A lysine stands out on one strand of the energy transducer TonB from Cytophagales, offering a positive charge beside a phenylalanine and a methionine. The site around it takes in neighboring strands, part of a helix and the N-terminal loop.

The target sequence is: MHVEVMPEFAGGINALRQYMQRNLRYPKQALTNAVSGKVFVSFTVQADGSISDVQVMKGLGYGTDEEATRVVSSMPAWTPGRQNSRPVAVRYTLPITFQYQ

The starting binder is an antibody Fv: VH: EVQLVESGGGLVQPGGSLRLSCAASGFTLSGSLVHWVRQAPGKGLEWVASIFVVMDVTSYADSVKGRFTISADTSKNTAYLQMNSLRAEDTAVYYCARFGFYIEKDNDPIDLGMAYWGQGTLVTVSS VL: DIQMTQSPSSLSASVGDRVTITCRASQSIGNNLAWYQQKPGKAPKLLIYSASRLQSGVPSRFSGSRSGTDFTLTISSLQPEDFATYYCQQSDPEGIATFGQGTKVEIK

Here is the predicted structure of the unmutated complex.
């Protein structure tokens, strides 16, 4: 069964990017070791918009996996996905970038 | 209904450039993982590039790295493949495809296949 | 790099035959494997995802299975519309994908 309307962070893609900018912390261990890359986090956006079952699918270690989990788990409720105009639970994958300057 | 429509293919000389478009309808591109997959005449399927549109995170096959750029414009609900420094071996039908999402409360599968495909656009690189 | 070795590259079969196609991954990929059908001049069509789950609208004569890094697509009783080329495909969480080389199923 395929979703017609994907779930969205409240305020859309730009709000999600701003949320990440404001809330993502670079772990001290990752900074010390100059670790950069992307952590791929999977989670369920429930029919009520709540976030559940957060899993790191591919990580970097050095505290980045834990930080990515924290940031995703801390998100406010999303606008849920819809099928036939009804809210449905949807599995979502979100890449989270750690870029050492 | 979900549709993907590729455009922008054509004949180009080696070293030339083309930009392919993948117009999406019936779903929002911003939540999608979009792929470009190509098929040379008489050959199999070859993955080219992908984009997690929401965070603009891209990946490329080694054969195209540095030459091809995948992108998306969410205001137009369209993904793109910019192809530079084209070679004869890039001759193929180019498909865009969307990763499928499933609505399950229990035992949700994590890896979903490419459930939606466009009909393809032909790129010919020839002198 | 993950490589998918698909076999056979072609086979001949009659309507009603049981057909088996295999893919071997060069390393563990869990259940992250899909099967596609492609007819000439058409885009591929998803048949099986997550190794064994049947895509909506696909006939129940199609099934998928996994044993370790070996994956099998089975058509229990081949129908005239099943003469096509079949591909396996793995994807990783980064969105990188790899296709097998394909198996052409032809009329005997």
């Amino acid at each position: 069964m395929h979703v017609e309307v994907m779930p969205e962070f409240a305020g859309g893609i730009n709000a999600l990017r701003q949320y990440m900018q404001r809330n993502l912390r670079y772990p001290k261990q990752a900074l010390t070791n100059a670790v950069s890359g992307k952590v791929f986090v999977s989670f369920t956006v429930q029919a009520d918009g709540s976030i559940s079952d957060v899993q790191v699918m591919k990580g970097l270690g050095y505290g980045t996996d834990e930080e990515a989990t924290r940031v995703v788990s801390s998100m406010p409720a999303w606008t849920p996905g819809r099928q036939n105009s009804r809210p449905v639970a949807v599995r979502y994958t979100l890449p989270i970038t750690f870029q050492y300057q | 209904e979900v549709q993907l429509v590729e455009s922008g293919g054509g004949l180009v000389q080696p070293g030339g450039s083309l930009r392919l478009s993948c117009a999406a309808s019936g779903f929002t591109l911003s939540g999608s993982l979009v792929h470009w997959v190509r098929q040379a005449p008489g050959k199999g399927l070859e993955w080219v590039a992908s984009i997690f549109v929401v965070m603009d995170v891209t990946s490329y096959a080694d054969s195209v790295k540095g030459r091809f750029t995948i992108s998306a414009d969410t205001s137009k609900n369209t993904a793109y493949l910019q192809m530079n420094s084209l070679r004869a071996e890039d001759t193929a039908v180019y498909y865009c495809a969307r990763f499928g999402f499933y609505i399950e409360k229990d035992n949700d599968p994590i890896d979903l296949g490419m459930a939606y495909w466009g009909q393809g656009t032909l790129v010919t690189v020839s002198s | 790099d993950i490589q998918m070795t698909q076999s056979p590259s072609s086979l001949s079969a009659s309507v009603g035959d049981r057909v088996t196609i295999t893919c071997r991954a060069s390393q563990s990929i869990g259940n992250n494997l899909a099967w596609y059908q492609q007819k000439p001049g058409k885009a591929p069509k998803l048949l099986i995802y997550s190794a064994s789950r049947l895509q909506s609208g696909v006939p129940s004569r199609f099934s998928g299975s996994r044993s370790g890094t070996d994956f099998t697509l089975t058509i229990s009783s081949l129908q005239p519309e099943d003469f096509a080329t079949y591909y396996c495909q793995q994807s990783d969480p980064e969105g990188i994908a790899t296709f097998g080389q394909g198996t052409k199923v032809e009329i005997k």

Numbering runs sequentially along each chain, not by an antibody scheme. Binder residues are marked VH or VL, and unmarked residues belong to the target. All structures and binding effects here are computed predictions, not measurements.

Round 1 makes VH E104D in the starting design, shortening a CDR-H3 glutamate that only grazes Ala89. Predicted binding is much weaker. The aspartate grazes Ala89 too, so the contacts do not explain the drop. Possibly aspartate suits the local backbone shape poorly.

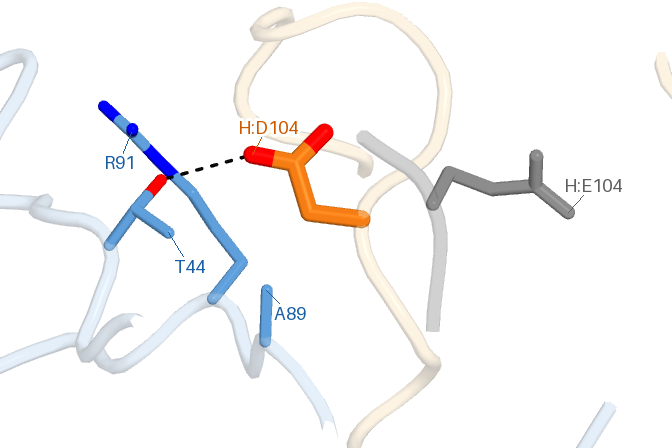
VH E104D is shown near Thr44, Ala89 and Arg91, with the old side chain gray, the new one orange and target residues blue. Dashes in these pictures mark polar contacts in a single prediction; only those that persist from model to model count as bonds in the text.

Round 2 combines VH T28H, V54M and Y116H. The threonine brushes Glu4 and Met6, the valine rests on Ile13 with a backbone hydrogen bond to Arg17, and the tyrosine lies against His2. The result is weaker predicted binding. VH Met54 adds Leu16 and Tyr92 but loses the hydrogen bond, VH His28 stays peripheral, and VH His116 leaves His2. The losses may outweigh the added packing.

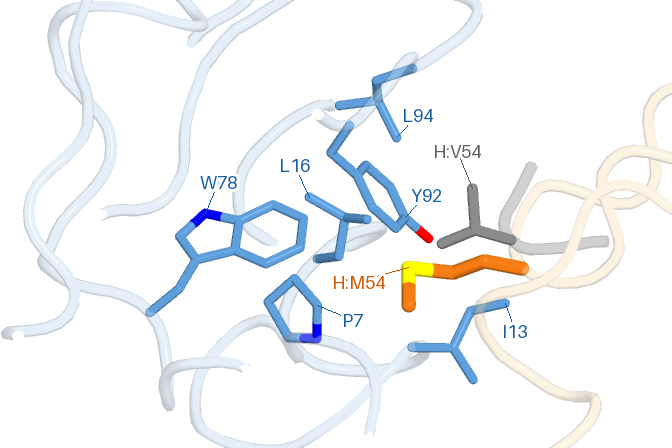
VH V54M is shown among Ile13, Leu16, Tyr92 and Leu94.

Round 3 pairs VH G31M, at a glycine skimming Met6 and Tyr92, with VH M55Y, at a methionine against Leu94 and Pro95. Predicted binding weakens, so the starting design remains the current lead. VH Met31 reaches Glu8, Trp78 and Tyr92, while VH Tyr55 trades Pro95 for Arg17. Either larger side chain may fit awkwardly despite its new contacts.

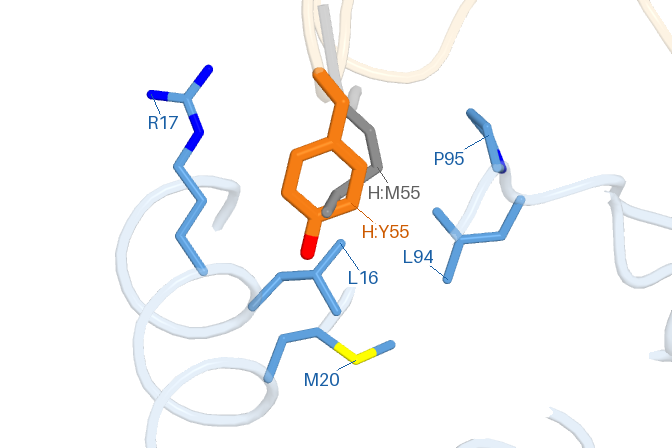
VH M55Y is shown with Arg17, Leu94 and Pro95.

Round 4 introduces VH F52Y and E104Y. The CDR-H2 phenylalanine sits on Phe40, Thr93 and Pro95, and the glutamate hardly reaches Ala89. Predicted binding is stronger, and both mutations enter the current lead. VH Tyr52 keeps the same partners. VH Tyr104 lies across Thr44, Ala89, Val90 and Arg91, hydrogen-bonds to Asp53 and pairs its backbone with that of Ala89. Nearby, VH Phe101 gains a backbone bond to Val3, and VH Ile110 meets Arg91. A better seated CDR-H3 is a plausible cause, though neither mutation is tested alone.

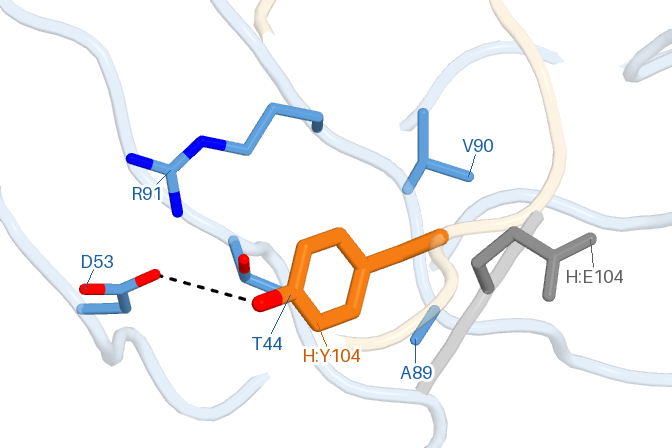
VH E104Y is shown with Thr44, Asp53, Ala89, Val90 and Arg91.

Round 5 tries VH Y52H, F101W and I110Y. The tyrosine covers the Phe40 patch, the phenylalanine touches Met6 and bonds to the Val3 backbone, and the isoleucine spans Met57 and Arg91. Binding is predicted to be weaker than for the current lead. VH His52 keeps its partners, but VH Trp101 touches Val3 without the backbone bond, and VH Tyr110 loses Arg91. Extra bulk may unseat CDR-H3.

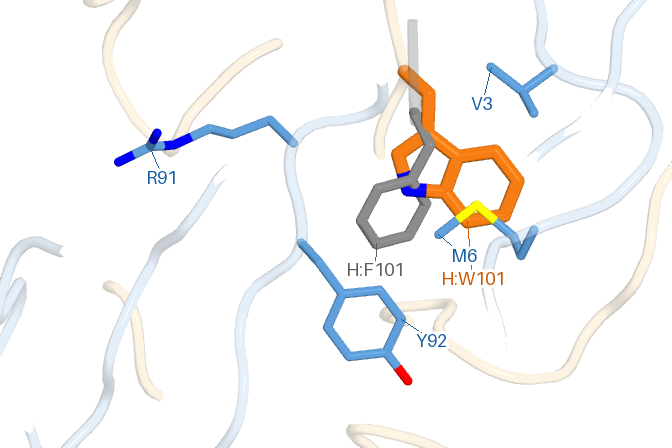
VH F101W is shown with Val3, Met6, Arg91 and Tyr92.

Round 6 makes VH G31F, VH Y52S and VL P93M. The glycine scarcely meets the target, the tyrosine rests on Phe40, Thr93 and Pro95, and the proline touches Phe40, Met57 and Lys58. Predicted binding weakens sharply. The binder shifts, with VH Phe31 lodged among Phe9, Ile13, Trp78 and their neighbors, while VH Ser52 loses steady contact and VL Met93 only brushes Thr93. The new packing apparently cannot replace the hold around Phe40.

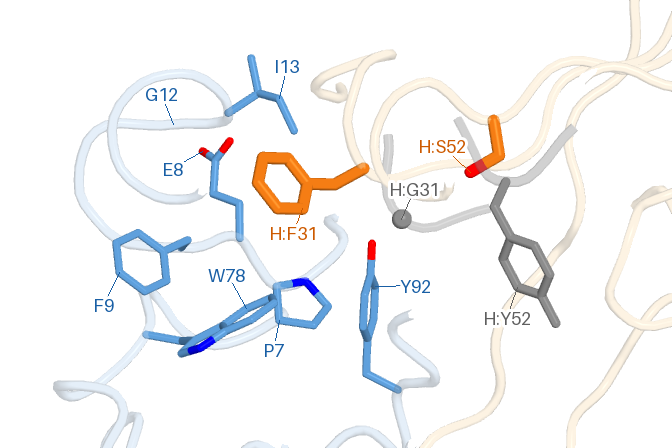
VH G31F and Y52S are shown with target residues including Phe9, Ile13, Trp78 and Tyr92.

Round 7 replaces two tyrosines through VH Y104A and Y116L, the first lying across Thr44 and Ala89 to Arg91, the second on His2. Predicted binding is about the same, and the current lead stays. VH Ala104 retains only its packing and backbone bond with Ala89, and VH Leu116 has no steady partner. Backbone pairing may therefore matter more than the ring at VH position 104.

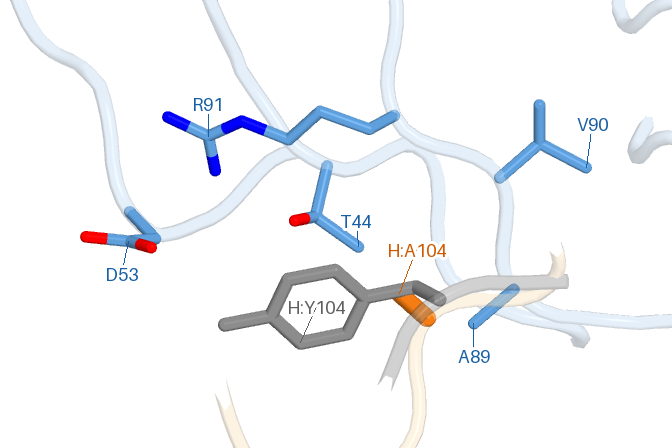
VH Y104A is shown with Thr44, Asp53, Ala89, Val90 and Arg91.

Round 8 brings VH M55W, VH F101L and VL P93W. The methionine touches Leu16, Leu94 and Pro95, the phenylalanine Val3 and Met6, and the proline Phe40, Met57 and Lys58. Together they give weaker predicted binding. VH Trp55 adds Arg17 and Met20, and VH Leu101 preserves the old contacts. VL Trp93 exchanges Lys58 for Thr93, and VL Asp92 loses its salt bridge to Lys58. Disturbing that lysine's partners may be the cost, as may a ring at VH position 55.

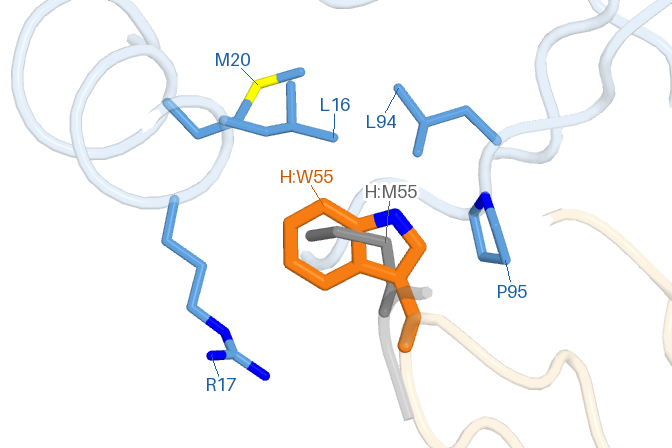
VH M55W is shown with Leu16, Arg17, Met20, Leu94 and Pro95.

Round 9 tests VL E94W alone, at a CDR-L3 glutamate that leans on Phe40 and forms a salt bridge with Lys58. Predicted binding is far weaker. The tryptophan touches Phe40, Met57 and Lys58, but the salt bridges from this position and VL Asp92 both disappear, and VH Val57 leaves Phe40. Hydrophobic bulk seems a poor substitute for charge pairing here.

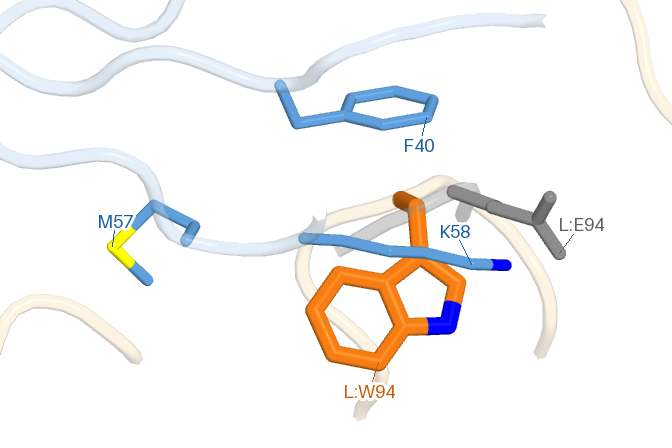
VL E94W is shown with Phe40, Met57 and Lys58.

Round 10 makes VH T28S, N107S and I110P. In the current lead, the threonine touches Val5 and bonds to the backbones of Glu4 and Met6, the asparagine has no steady partner, and the isoleucine spans Met57 and Arg91. Predicted binding hardly changes, and none is kept. VH Ser28 merely grazes Met6, VH Ser107 stays free, and VH Pro110 retains Met57. A new hydrogen bond from VH Tyr116 to His2 may offset the losses.

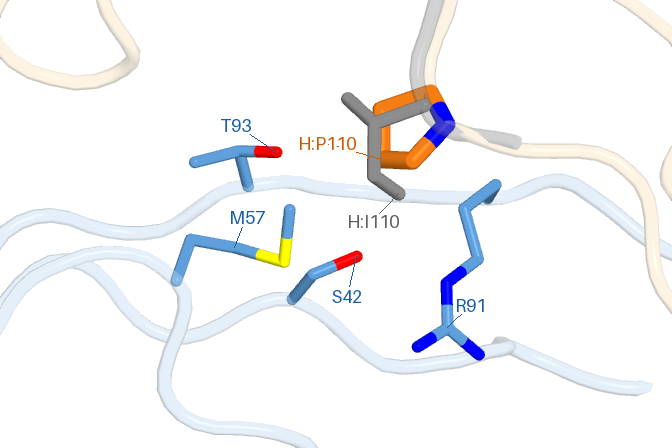
VH I110P is shown with Ser42, Met57, Arg91 and Thr93.

Round 11 tests VH F101Q, where the phenylalanine rests on Met6 and pairs with the Val3 backbone. Predicted binding strengthens, making this the current lead. Glutamine keeps both interactions, while VH Ile103 gains a backbone bond to Met1 and VH Val54 reaches Tyr92. A flexible, polar side chain may let CDR-H3 align better with the target's N-terminus.

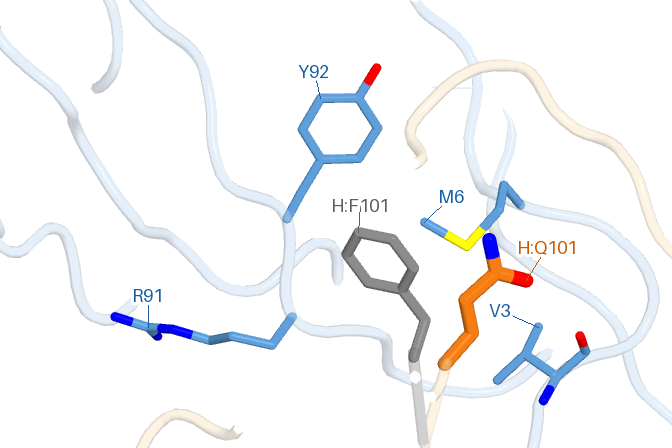
VH F101Q is shown with Val3, Met6, Arg91 and Tyr92.

Round 12 combines VH Y102F, at a tyrosine on Met1, VH D106T, at an aspartate without steady contact, and VH Y116N, at a tyrosine bonded to His2. Predicted binding holds level, and the current lead stands. VH Phe102 touches Met1 and His2, while the other two make no lasting contact. The phenylalanine may compensate at His2, or VH Tyr116 may contribute little.

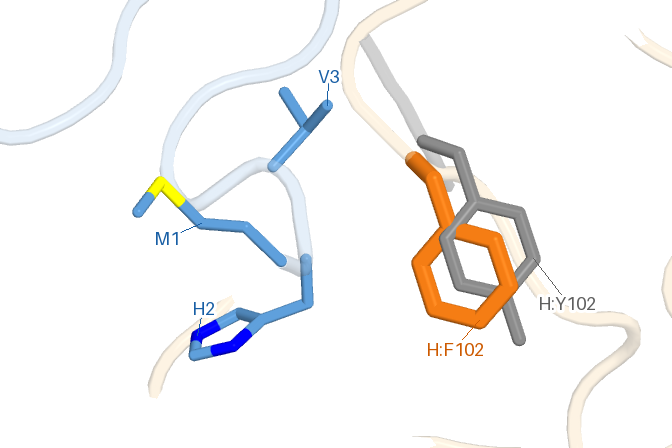
VH Y102F is shown with Met1, His2 and Val3.

Round 13 makes VH S30A, at a CDR-H1 serine lightly touching Met6 and Ile13. Predicted binding is essentially unchanged, and the mutation is set aside. Alanine still brushes Met6, and the hydroxyl appears dispensable.

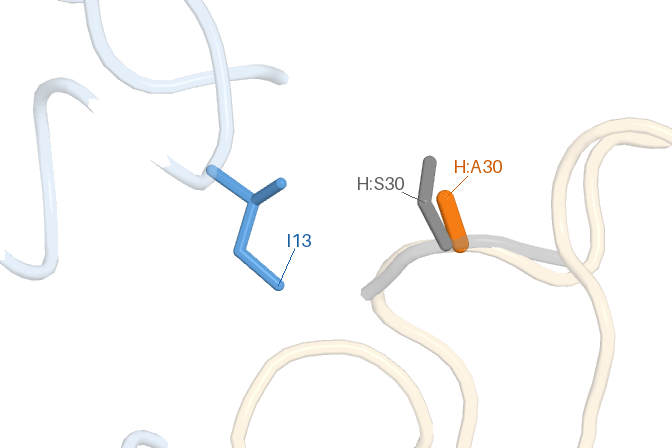
VH S30A is shown beside Ile13.

Round 14 tries VH G26K, T28S and V57L. The glycine skims Glu4, the threonine runs along Glu4 to Met6, and the valine sits against Lys38, Phe40 and Pro95. Much weaker predicted binding follows. VH Lys26 and VH Ser28 touch the target only lightly, and VH Leu57 keeps the valine's partners. Since VH T28S was tolerated in round 10, suspicion falls on lost glycine flexibility or the larger leucine, but the contacts do not settle it.

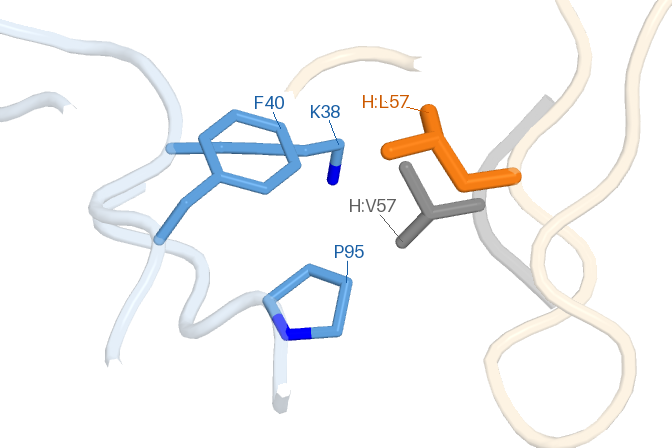
VH V57L is shown with Lys38, Phe40 and Pro95.

Round 15 introduces VH V34I, VH F99K and VL Q55E, all at residues without steady target contact. Predicted binding comes out stronger, and all three are kept. VL Glu55 hydrogen-bonds to His2, VH Lys99 grazes Thr93, and VH Ile34 stays off the target. A carboxylate is a good partner for histidine and may explain the gain, but the mutations are not tested separately.

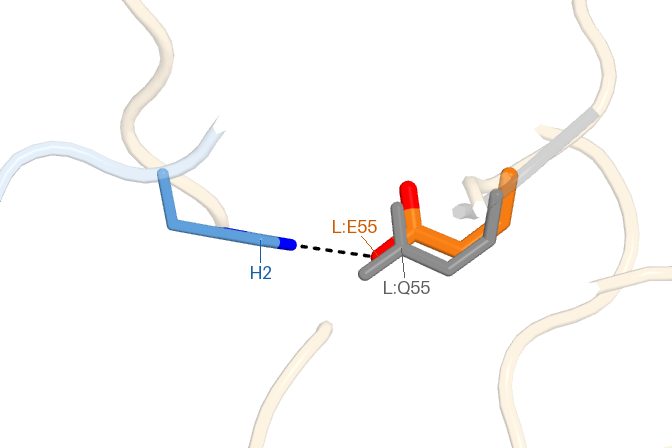
VL Q55E is shown with His2.

The best design overall carries VH V34I, F52Y, F99K, F101Q and E104Y with VL Q55E. Its interface is modelled with confidence, and its predicted binding is far stronger than that of the starting design.

Its sequence is: VH: EVQLVESGGGLVQPGGSLRLSCAASGFTLSGSLIHWVRQAPGKGLEWVASIYVVMDVTSYADSVKGRFTISADTSKNTAYLQMNSLRAEDTAVYYCARKGQYIYKDNDPIDLGMAYWGQGTLVTVSS VL: DIQMTQSPSSLSASVGDRVTITCRASQSIGNNLAWYQQKPGKAPKLLIYSASRLESGVPSRFSGSRSGTDFTLTISSLQPEDFATYYCQQSDPEGIATFGQGTKVEIK

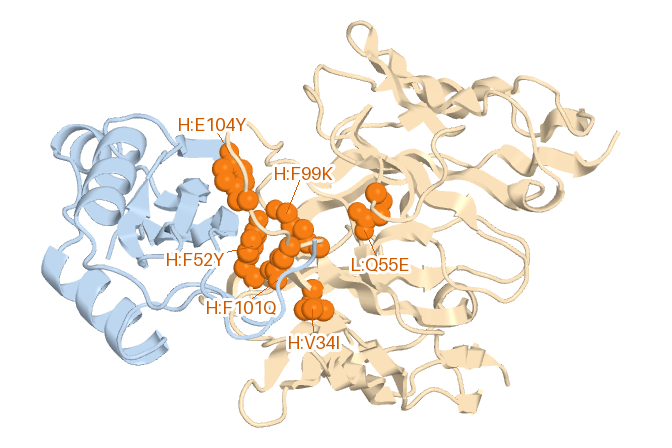
The whole final complex is shown with the target pale blue, the binder pale orange and the side chains that differ from the start as orange spheres.

For this target, the predictions favor acidic residues at VL 92 and 94 to pair with Lys58, with VL Pro93 between them against Met57. Around Phe40 and Pro95, they favor an aromatic ring such as tyrosine at VH 52 and a compact valine at VH 57, with a flexible methionine at VH 55 toward Leu16 and Leu94. In CDR-H3, they favor backbone pairing with Val3, Met1 and Ala89, supplied by VH Gln101, VH Ile103 and VH Tyr104, though the last ring appears optional. An acid at VL 55 seems to suit His2.

The clearest things to avoid are aspartate at VH 104 and tryptophan in place of VL Glu94. Large residues at VH 31 and rings at VH 55 are also suspect, although they appear only in combined mutations. Added bulk often touches more of this target while predicted binding weakens, so charge pairing and backbone hydrogen bonds look like the features to preserve first.